Mutating a minibinder against a CopG family protein

The target is a ribbon-helix-helix protein of the CopG family from a Candidatus Bathyarchaeota archaeon.

Target sequence: MGTTRKEPRTPTKQHKARTHVSLRLHTDVYEKLKKEAKEKQISVSDIASQGIRRYVDWDLPAERFGQVSVPKPVIKLLYEKLDEDEAREVGRKQGEAMTEFATFYYKTASLEKYLDLLDLQSIPSQITYEHTFNGKTHTVILRHNRGLRTSQSLGEALRVMMNSIGRLAIIKETDEQVLATTDKS

Starting binder: SEERRRALRFLRAFLERVRAGGSPSDPPPYDPSARYYVRHPPIRNRAAPIEGLELMIRNLERN

Modelled complex:
């Protein structure tokens, strides 16, 4: 008679698991979430989950990497003081920080992770993020109203991030927008 | 200019708050249009919020 051997199960990487958590919130916080959920036409649970994800994925690690929350008018003044070389150096340092952020905190640096991070940052940065893929080329558009120096910094940051994963990005920068393209592989 | 003076007052207050142990994610109010805050890495320093704020102040103080 054979002995049945129980094979150990290896966790399958299939879908995001979901866990239920109950929270007690101050009434004013709940009312703000409810208003935002109504404006976005999603549930209160959905908007709360998005906020918690942003806190865990961005706010906690951002403090460890020296990031600060600064009003848009202050950022605009700072960029207006930069020449092109300075704006590109800021962008390189920001791109290097994003590479370290992805590798250190999320364990990987990949195009998919970088696209996720750009999307997550678009809301607090008030920069419009768009991404398309046509089967050959990824296209990313970042729109803002902060001038050419901001575009030069963003473009340089994107170039550094793409180079870190072995990709060549073609970058076009205007006063209001950055267009970045990179091939499938 | 008035915008520059207002920004320097904000950054100096923020720096003092962070030096005293405050969070770099919790800036002081920015009067009068302080309704929109944007999270950005420090322009020239990503390692420490104090250094980033100091660099922003020096940048705005120069001509």
């Amino acid at each position: 008679m054979g002995t049945t051997r129980k094979e150990p199960r290896t966790p399958t990487k299939q879908h995001k698991a979901r866990t239920h958590v109950s929270l007690r919130l101050h009434t004013d916080v709940y009312e703000k979430l409810k208003k935002e959920a109504k404006e976005k036409q999603i549930s209160v649970s959905d908007i709360a989950s998005q906020g918690i994800r942003r806190y865990v994925d961005w706010d906690l690690p951002a403090e460890r990497f020296g990031q600060v929350s600064v009003p848009k008018p202050v950022i605009k003044l700072l960029y207006e003081k930069l020449d092109e070389d300075e704006a590109r150096e800021v962008g390189r340092k920001q791109g290097e920080a994003m590479t370290e952020f992805a590798t250190f905190y999320y364990k990987t640096a990949s195009l998919e992770k970088y696209l996720d991070l750009l999307d997550l940052q678009s809301i607090p940065s008030q920069i419009t993020y768009e991404h398309t893929f046509n089967g050959k080329t990824h296209t990313v558009i970042l729109r803002h109203n902060r001038g050419l120096r901001t575009s030069q910094s963003l473009g340089e940051a994107l170039r550094v991030m793409m180079n870190s994963i072995g990709r060549l990005a073609i970058i076009k920068e205007t006063d209001e927008q950055v267009l970045a393209t990179t091939d499938k592989s | 200019s008035e915008e520059r003076r207002r920004a320097l007052r904000f950054l100096r207050a923020f720096l003092e708050r962070v030096r005293a142990g405050g969070s770099p994610s919790d800036p002081p109010p920015y009067d009068p249009s302080a309704r929109y805050y944007v999270r950005h890495p420090p322009i020239r320093n990503r390692a420490a919020p104090i250094e980033g704020l100091e660099l922003m102040i020096r940048n705005l103080e120069r001509n």

All structures and outcomes here are a model's predictions, plausible but unverified by experiment.

The first design makes Val38→Pro + Arg39→Tyr in the binder's strand. Val38 touches the target's Lys72 and Ser125, while Arg39 touches its Ser69 and forms a salt bridge with its Asp59. When you put both mutations into the binder, predicted affinity rises. The binder shifts: Pro38 meets the target's Gln67, Pro124 and Ser125, and Tyr39 makes a backbone hydrogen bond with its Val68 and lies against Leu78 and Tyr79. Backbone pairing and aromatic packing probably outweigh the lost salt bridge, though neither mutation can be credited alone. This becomes the parent, the design that subsequent mutations build on.

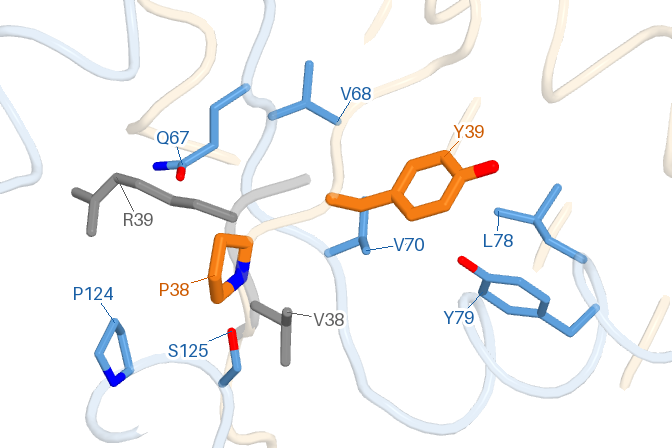
Val38→Pro + Arg39→Tyr near target Val68, Tyr79 and Pro124, with the old binder laid onto the new pose, old side chains gray, new ones orange and target residues blue. The close-ups each come from a single predicted structure, whose polar contacts are dashed; the text counts only contacts that most of the models share.

Next comes Tyr39→Phe + Pro41→Ile. Binder Tyr39 and loop residue Pro41 both touch the target's Val68. Where these mutations are made, modelled affinity slips. Phe39 keeps the backbone bond, but Ile41 only grazes the target, and binder His40 and Pro42 lose contacts. Proline's rigidity may help position this loop, although either mutation could be responsible. The parent stays.

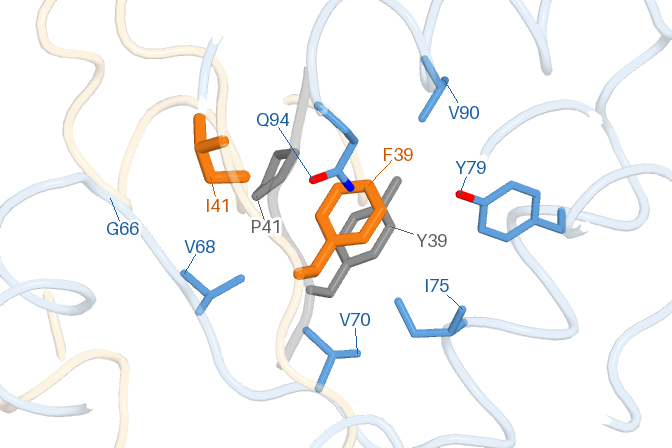
Tyr39→Phe + Pro41→Ile near target Val68, Ile75 and Tyr79.

Tyr37→Glu changes a strand residue that bonds to the backbone of target Val70, touches Lys72, Ile75 and Ser125, and hydrogen-bonds to Gln126. The predicted effect on binding is favorable. Glu37 keeps the backbone bond and the Lys72 and Ile75 contacts, and adds a salt bridge to the target's Arg146. An acid likely suits this spot because basic side chains flank it. This is the new parent.

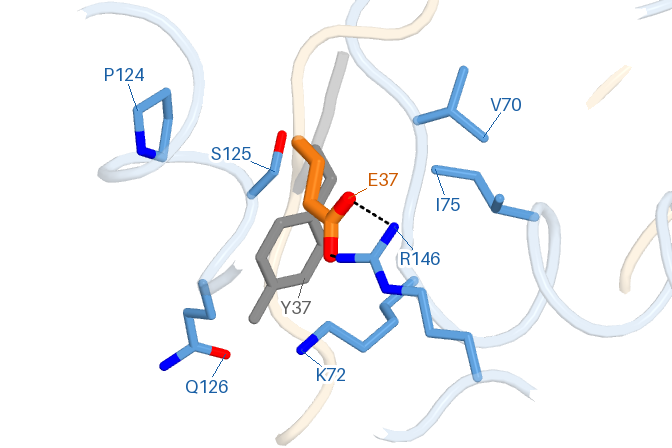
Tyr37→Glu near target Lys72, Ile75 and Arg146.

Tyr39→Phe alone removes the hydroxyl from a ring that now touches target Val70, Ile75, Leu78 and Tyr79. If it were made, binding would probably be compromised. Phe39 keeps all these neighbors and the backbone bond, so the contacts do not explain the drop. The parent keeps tyrosine.

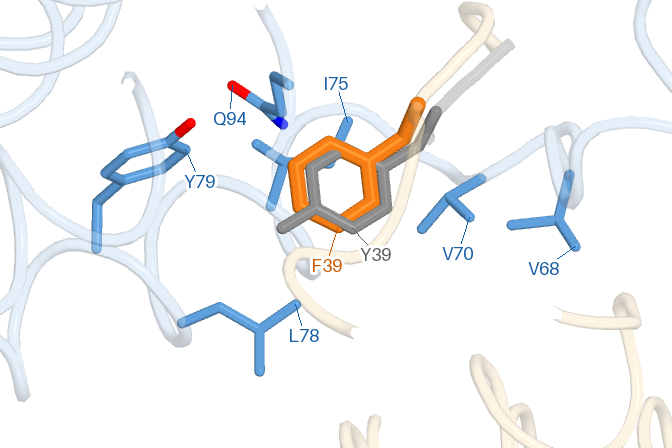
Tyr39→Phe near target Val70, Ile75, Leu78 and Tyr79.

In Tyr36→Met + Asn59→Ile, the strand's Tyr36 rests against target Val70 and Pro71, and Asn59, in the binder's second helix, only brushes target Leu78 and Lys81. When you put this pair in, computed affinity rises. Met36 keeps the same partners, Ile59 settles against Leu78 and Lys81, and binder Tyr39 gains a hydrogen bond to target Tyr79. Isoleucine plausibly suits the leucine and the lysine's hydrocarbon stem better than an amide does, but the gain belongs to the pair. Both are carried into the parent.

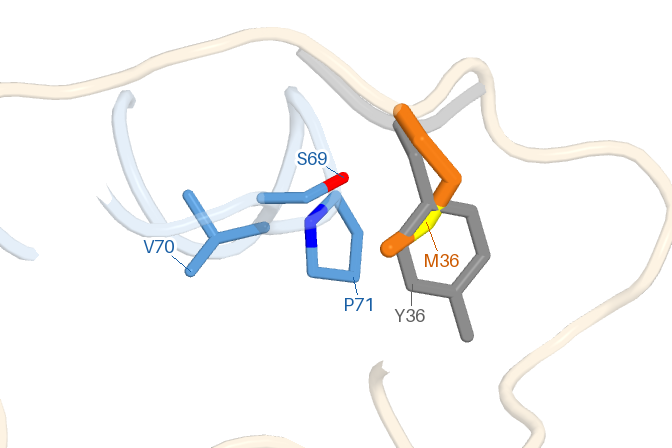
Tyr36→Met near target Ser69, Val70 and Pro71.

The next design is Tyr39→Phe + Ile43→Tyr. Binder Tyr39 now has its hydrogen bond to target Tyr79, while the loop's Ile43 has no lasting contact. With these mutations, predicted affinity slips. Phe39 still nestles among the target's hydrophobic residues but cannot make that bond, and Tyr43 finds no steady partner. The missing hydroxyl may matter, though phenylalanine also fared worse before the bond appeared. The parent is unchanged.

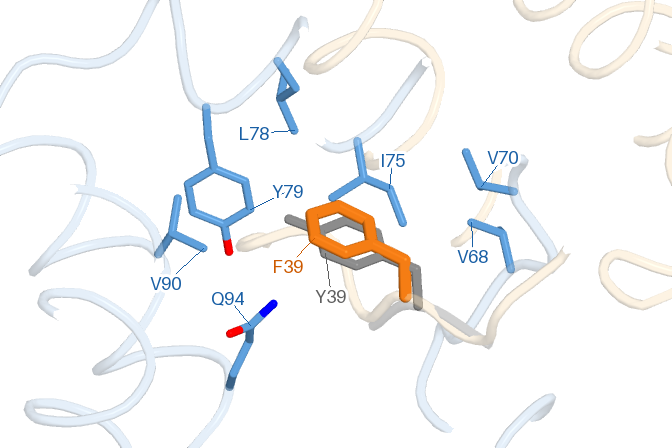
Tyr39→Phe near target Ile75, Leu78 and Tyr79.

Phe14→Leu alters the binder's first helix, where the ring covers target Val68 and Val70. The modelled effect is unfavorable. Leu14 only skims the target's Ser69 and Val70, which suggests that it is too small to cover the valines. Phe14 stays.

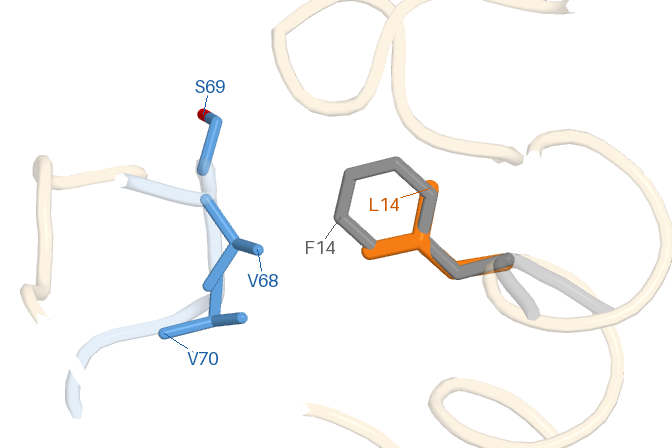
Phe14→Leu near target Val68, Ser69 and Val70.

Gly52→Leu adds a side chain in the second helix, where glycine makes no steady target contact. If it were made, binding would probably suffer. Leu52 reaches the target's Val68, but binder Pro24 and Ser25 lose their hold on its Glu63. The added bulk seems to displace that loop, costing more than the new contact returns. The parent keeps glycine.

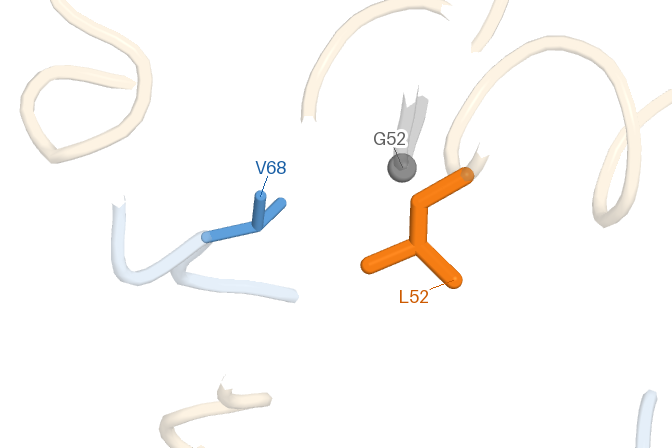
Gly52→Leu beside target Val68.

Tyr39→Phe + Ile59→Val trims two binder residues, one hydrogen-bonded to target Tyr79 and the other touching target Leu78 and Lys81. When you put these in, expected affinity falls. Val59 keeps both neighbors, while Phe39 gives up the bond to Tyr79. Since phenylalanine alone already fared worse, this says little about valine. Neither is kept.

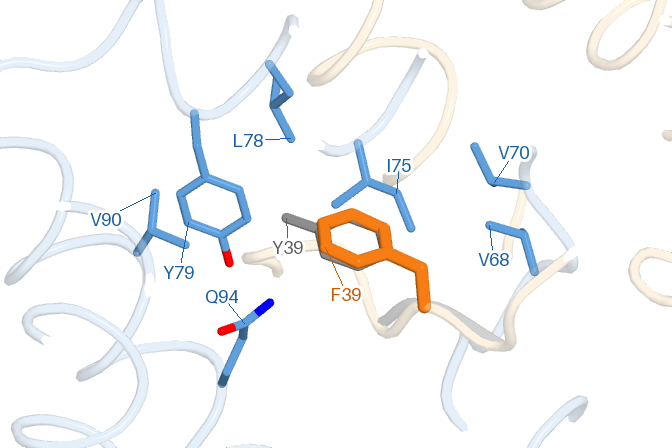
Tyr39→Phe near target Val68, Leu78 and Tyr79.

Phe14→Trp enlarges the ring over target Val68 and Val70. Where it is made, computed affinity slips. Trp14 touches both valines, but binder Pro24 loses its contacts with target Glu63 and Val68 and its backbone bond to Ser69. Taken with the leucine result, this suggests a space that fits phenylalanine, where a larger ring crowds the nearby loop. The parent stands.

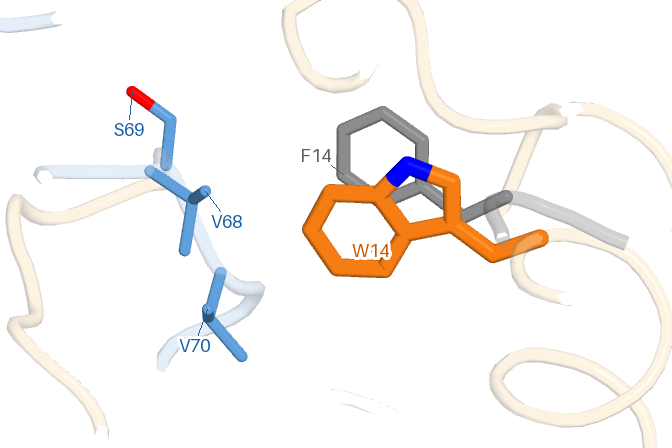
Phe14→Trp near target Val68, Ser69 and Val70.

Phe14→Glu + Asn63→Leu replaces the same ring, along with the binder's terminal residue, which lightly touches target Lys81. The predicted effect is strongly unfavorable. The model cannot place this binder reliably, so no new contacts can be read. A charge against the target's valines is the likely trouble, though Leu63 is not tested separately. Both are dropped.

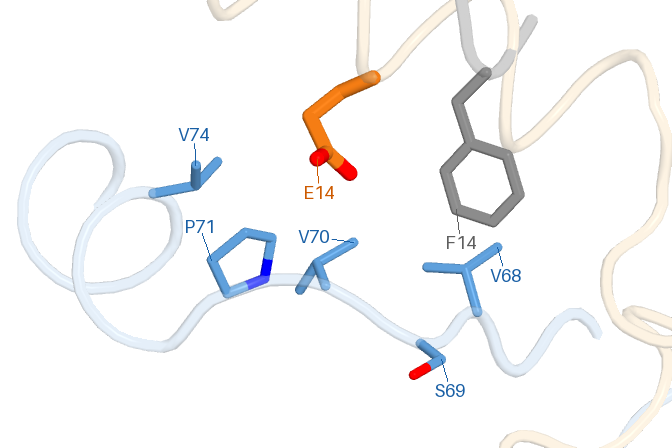
Phe14→Glu near target Val68 and Val70, with the variant laid onto the parent's pose.

In Pro27→Glu + Pro49→Leu, binder Pro27 sits in a loop against target Ser69, and Pro49, in the second helix, grazes target Glu63, Gly66 and Val68. If both were made, binding would probably be severely compromised. Leu49 meets Val68, but Glu27 hardly reaches Ser69, and binder Pro24 and Ser25 lose their hydrogen bonds to Ser69 and Glu63. Either lost rigidity or added bulk could unsettle this loop. The prolines stay.

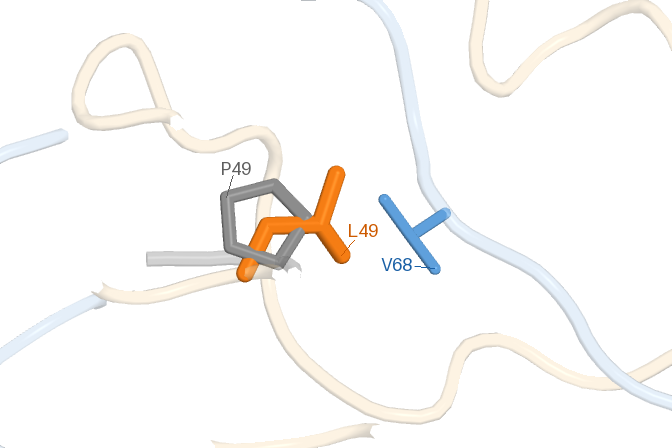
Pro49→Leu beside target Val68, with the old binder laid onto the new pose.

Met36→Thr + Ile59→Glu changes the binder residues that touch target Val70 and Pro71, and Leu78 and Lys81, respectively. When you put them in, predicted affinity falls sharply. Thr36 has no steady contact, and Glu59 only brushes its neighbors, forming no salt bridge with Lys81. Both sites appear to prefer nonpolar packing, though their shares of the loss are unknown. The parent is retained.

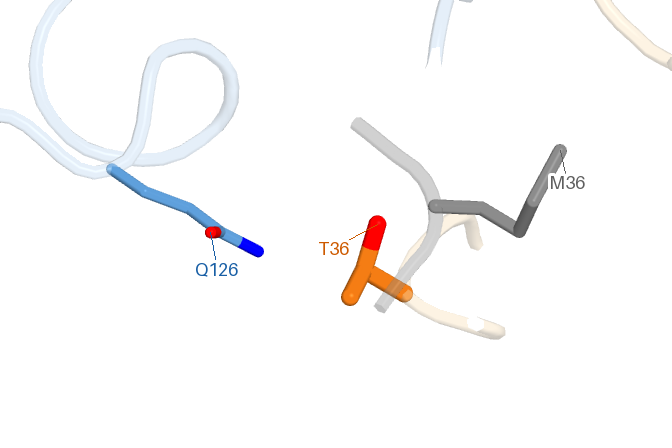
Met36→Thr with target Gln126, the old binder laid onto the new pose.

Phe14→Leu + Pro24→Ser pairs the ring over the target's valines with the loop proline that touches target Glu63 and Val68 and bonds to the Ser69 backbone. Here modelled affinity slips. Ser24 keeps that bond and adds hydrogen bonds to Glu63 and the Gln67 backbone, but Leu14 again makes only glancing contact. Leucine alone also fared worse, so it may account for the loss, and serine's own effect is unclear. Neither is adopted.

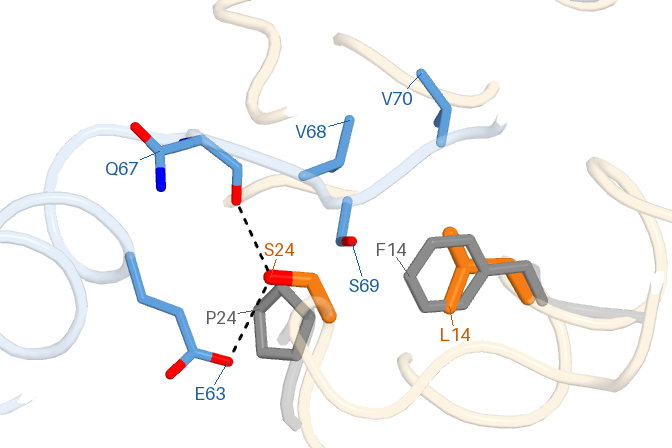
Phe14→Leu + Pro24→Ser near target Glu63, Gln67, Val68 and Ser69.

Tyr30→Ala + Asn45→Lys changes two loop residues: Tyr30 lies against target Pro71 and Val74, and Asn45 hydrogen-bonds to target Glu100. The computed effect is unfavorable. Ala30 scarcely reaches Pro71, and Lys45 touches Glu100 without a hydrogen bond or salt bridge. Lost ring packing and the lost bond could each contribute. The parent remains.

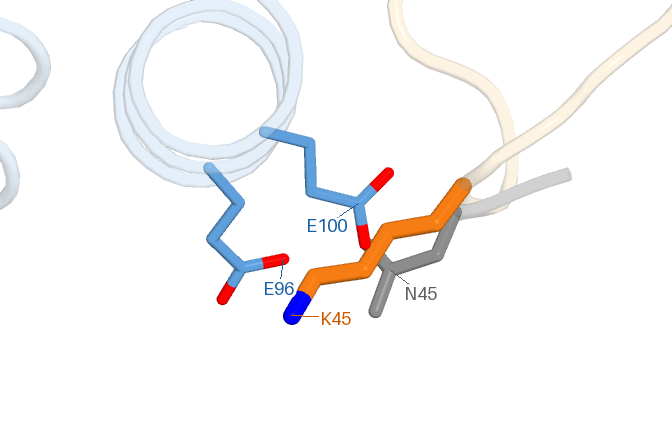
Asn45→Lys near target Glu96 and Glu100.

The best design overall carries Tyr36→Met + Tyr37→Glu + Val38→Pro + Arg39→Tyr + Asn59→Ile. It is predicted to bind far better than the starting binder, with a confidently modelled interface.

Its sequence: SEERRRALRFLRAFLERVRAGGSPSDPPPYDPSARMEPYHPPIRNRAAPIEGLELMIRILERN

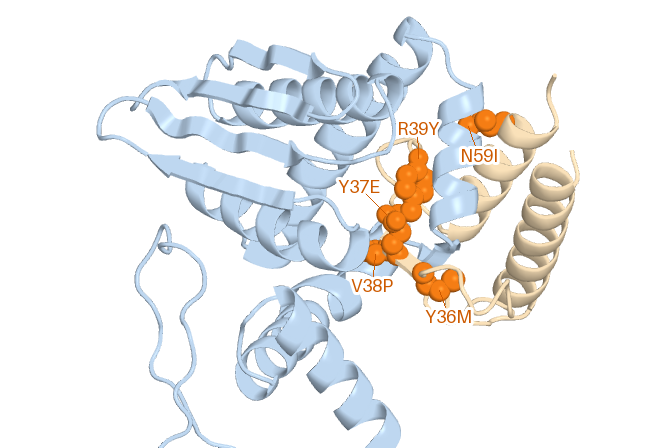
The final complex, with the target pale blue, the binder pale orange and side chains that differ from the start as orange spheres.

The predictions favor a binder that pairs its backbone with the target's Val68 to Lys72 stretch and covers the hydrophobic surface beside it. In the binder's strand, they favor an acid at 37 for target Arg146, and tyrosine over phenylalanine at 39 beside target Tyr79. Binder position 14 does best with phenylalanine over the target's Val68 and Val70. With support only from paired mutations, the predictions also favor binder Pro38, Tyr30 near target Pro71 and Val74, and nonpolar side chains at 36 and 59, facing target Val70 and Leu78 respectively.

They argue against bulk at binder position 52, against shrinking or enlarging Phe14 and, less certainly, against putting charged or polar residues on these hydrophobic patches or replacing binder prolines 27, 41 and 49. A new contact seems a poor trade when it pulls the binder's Pro24 and Ser25 loop away from the target's Glu63 and Ser69.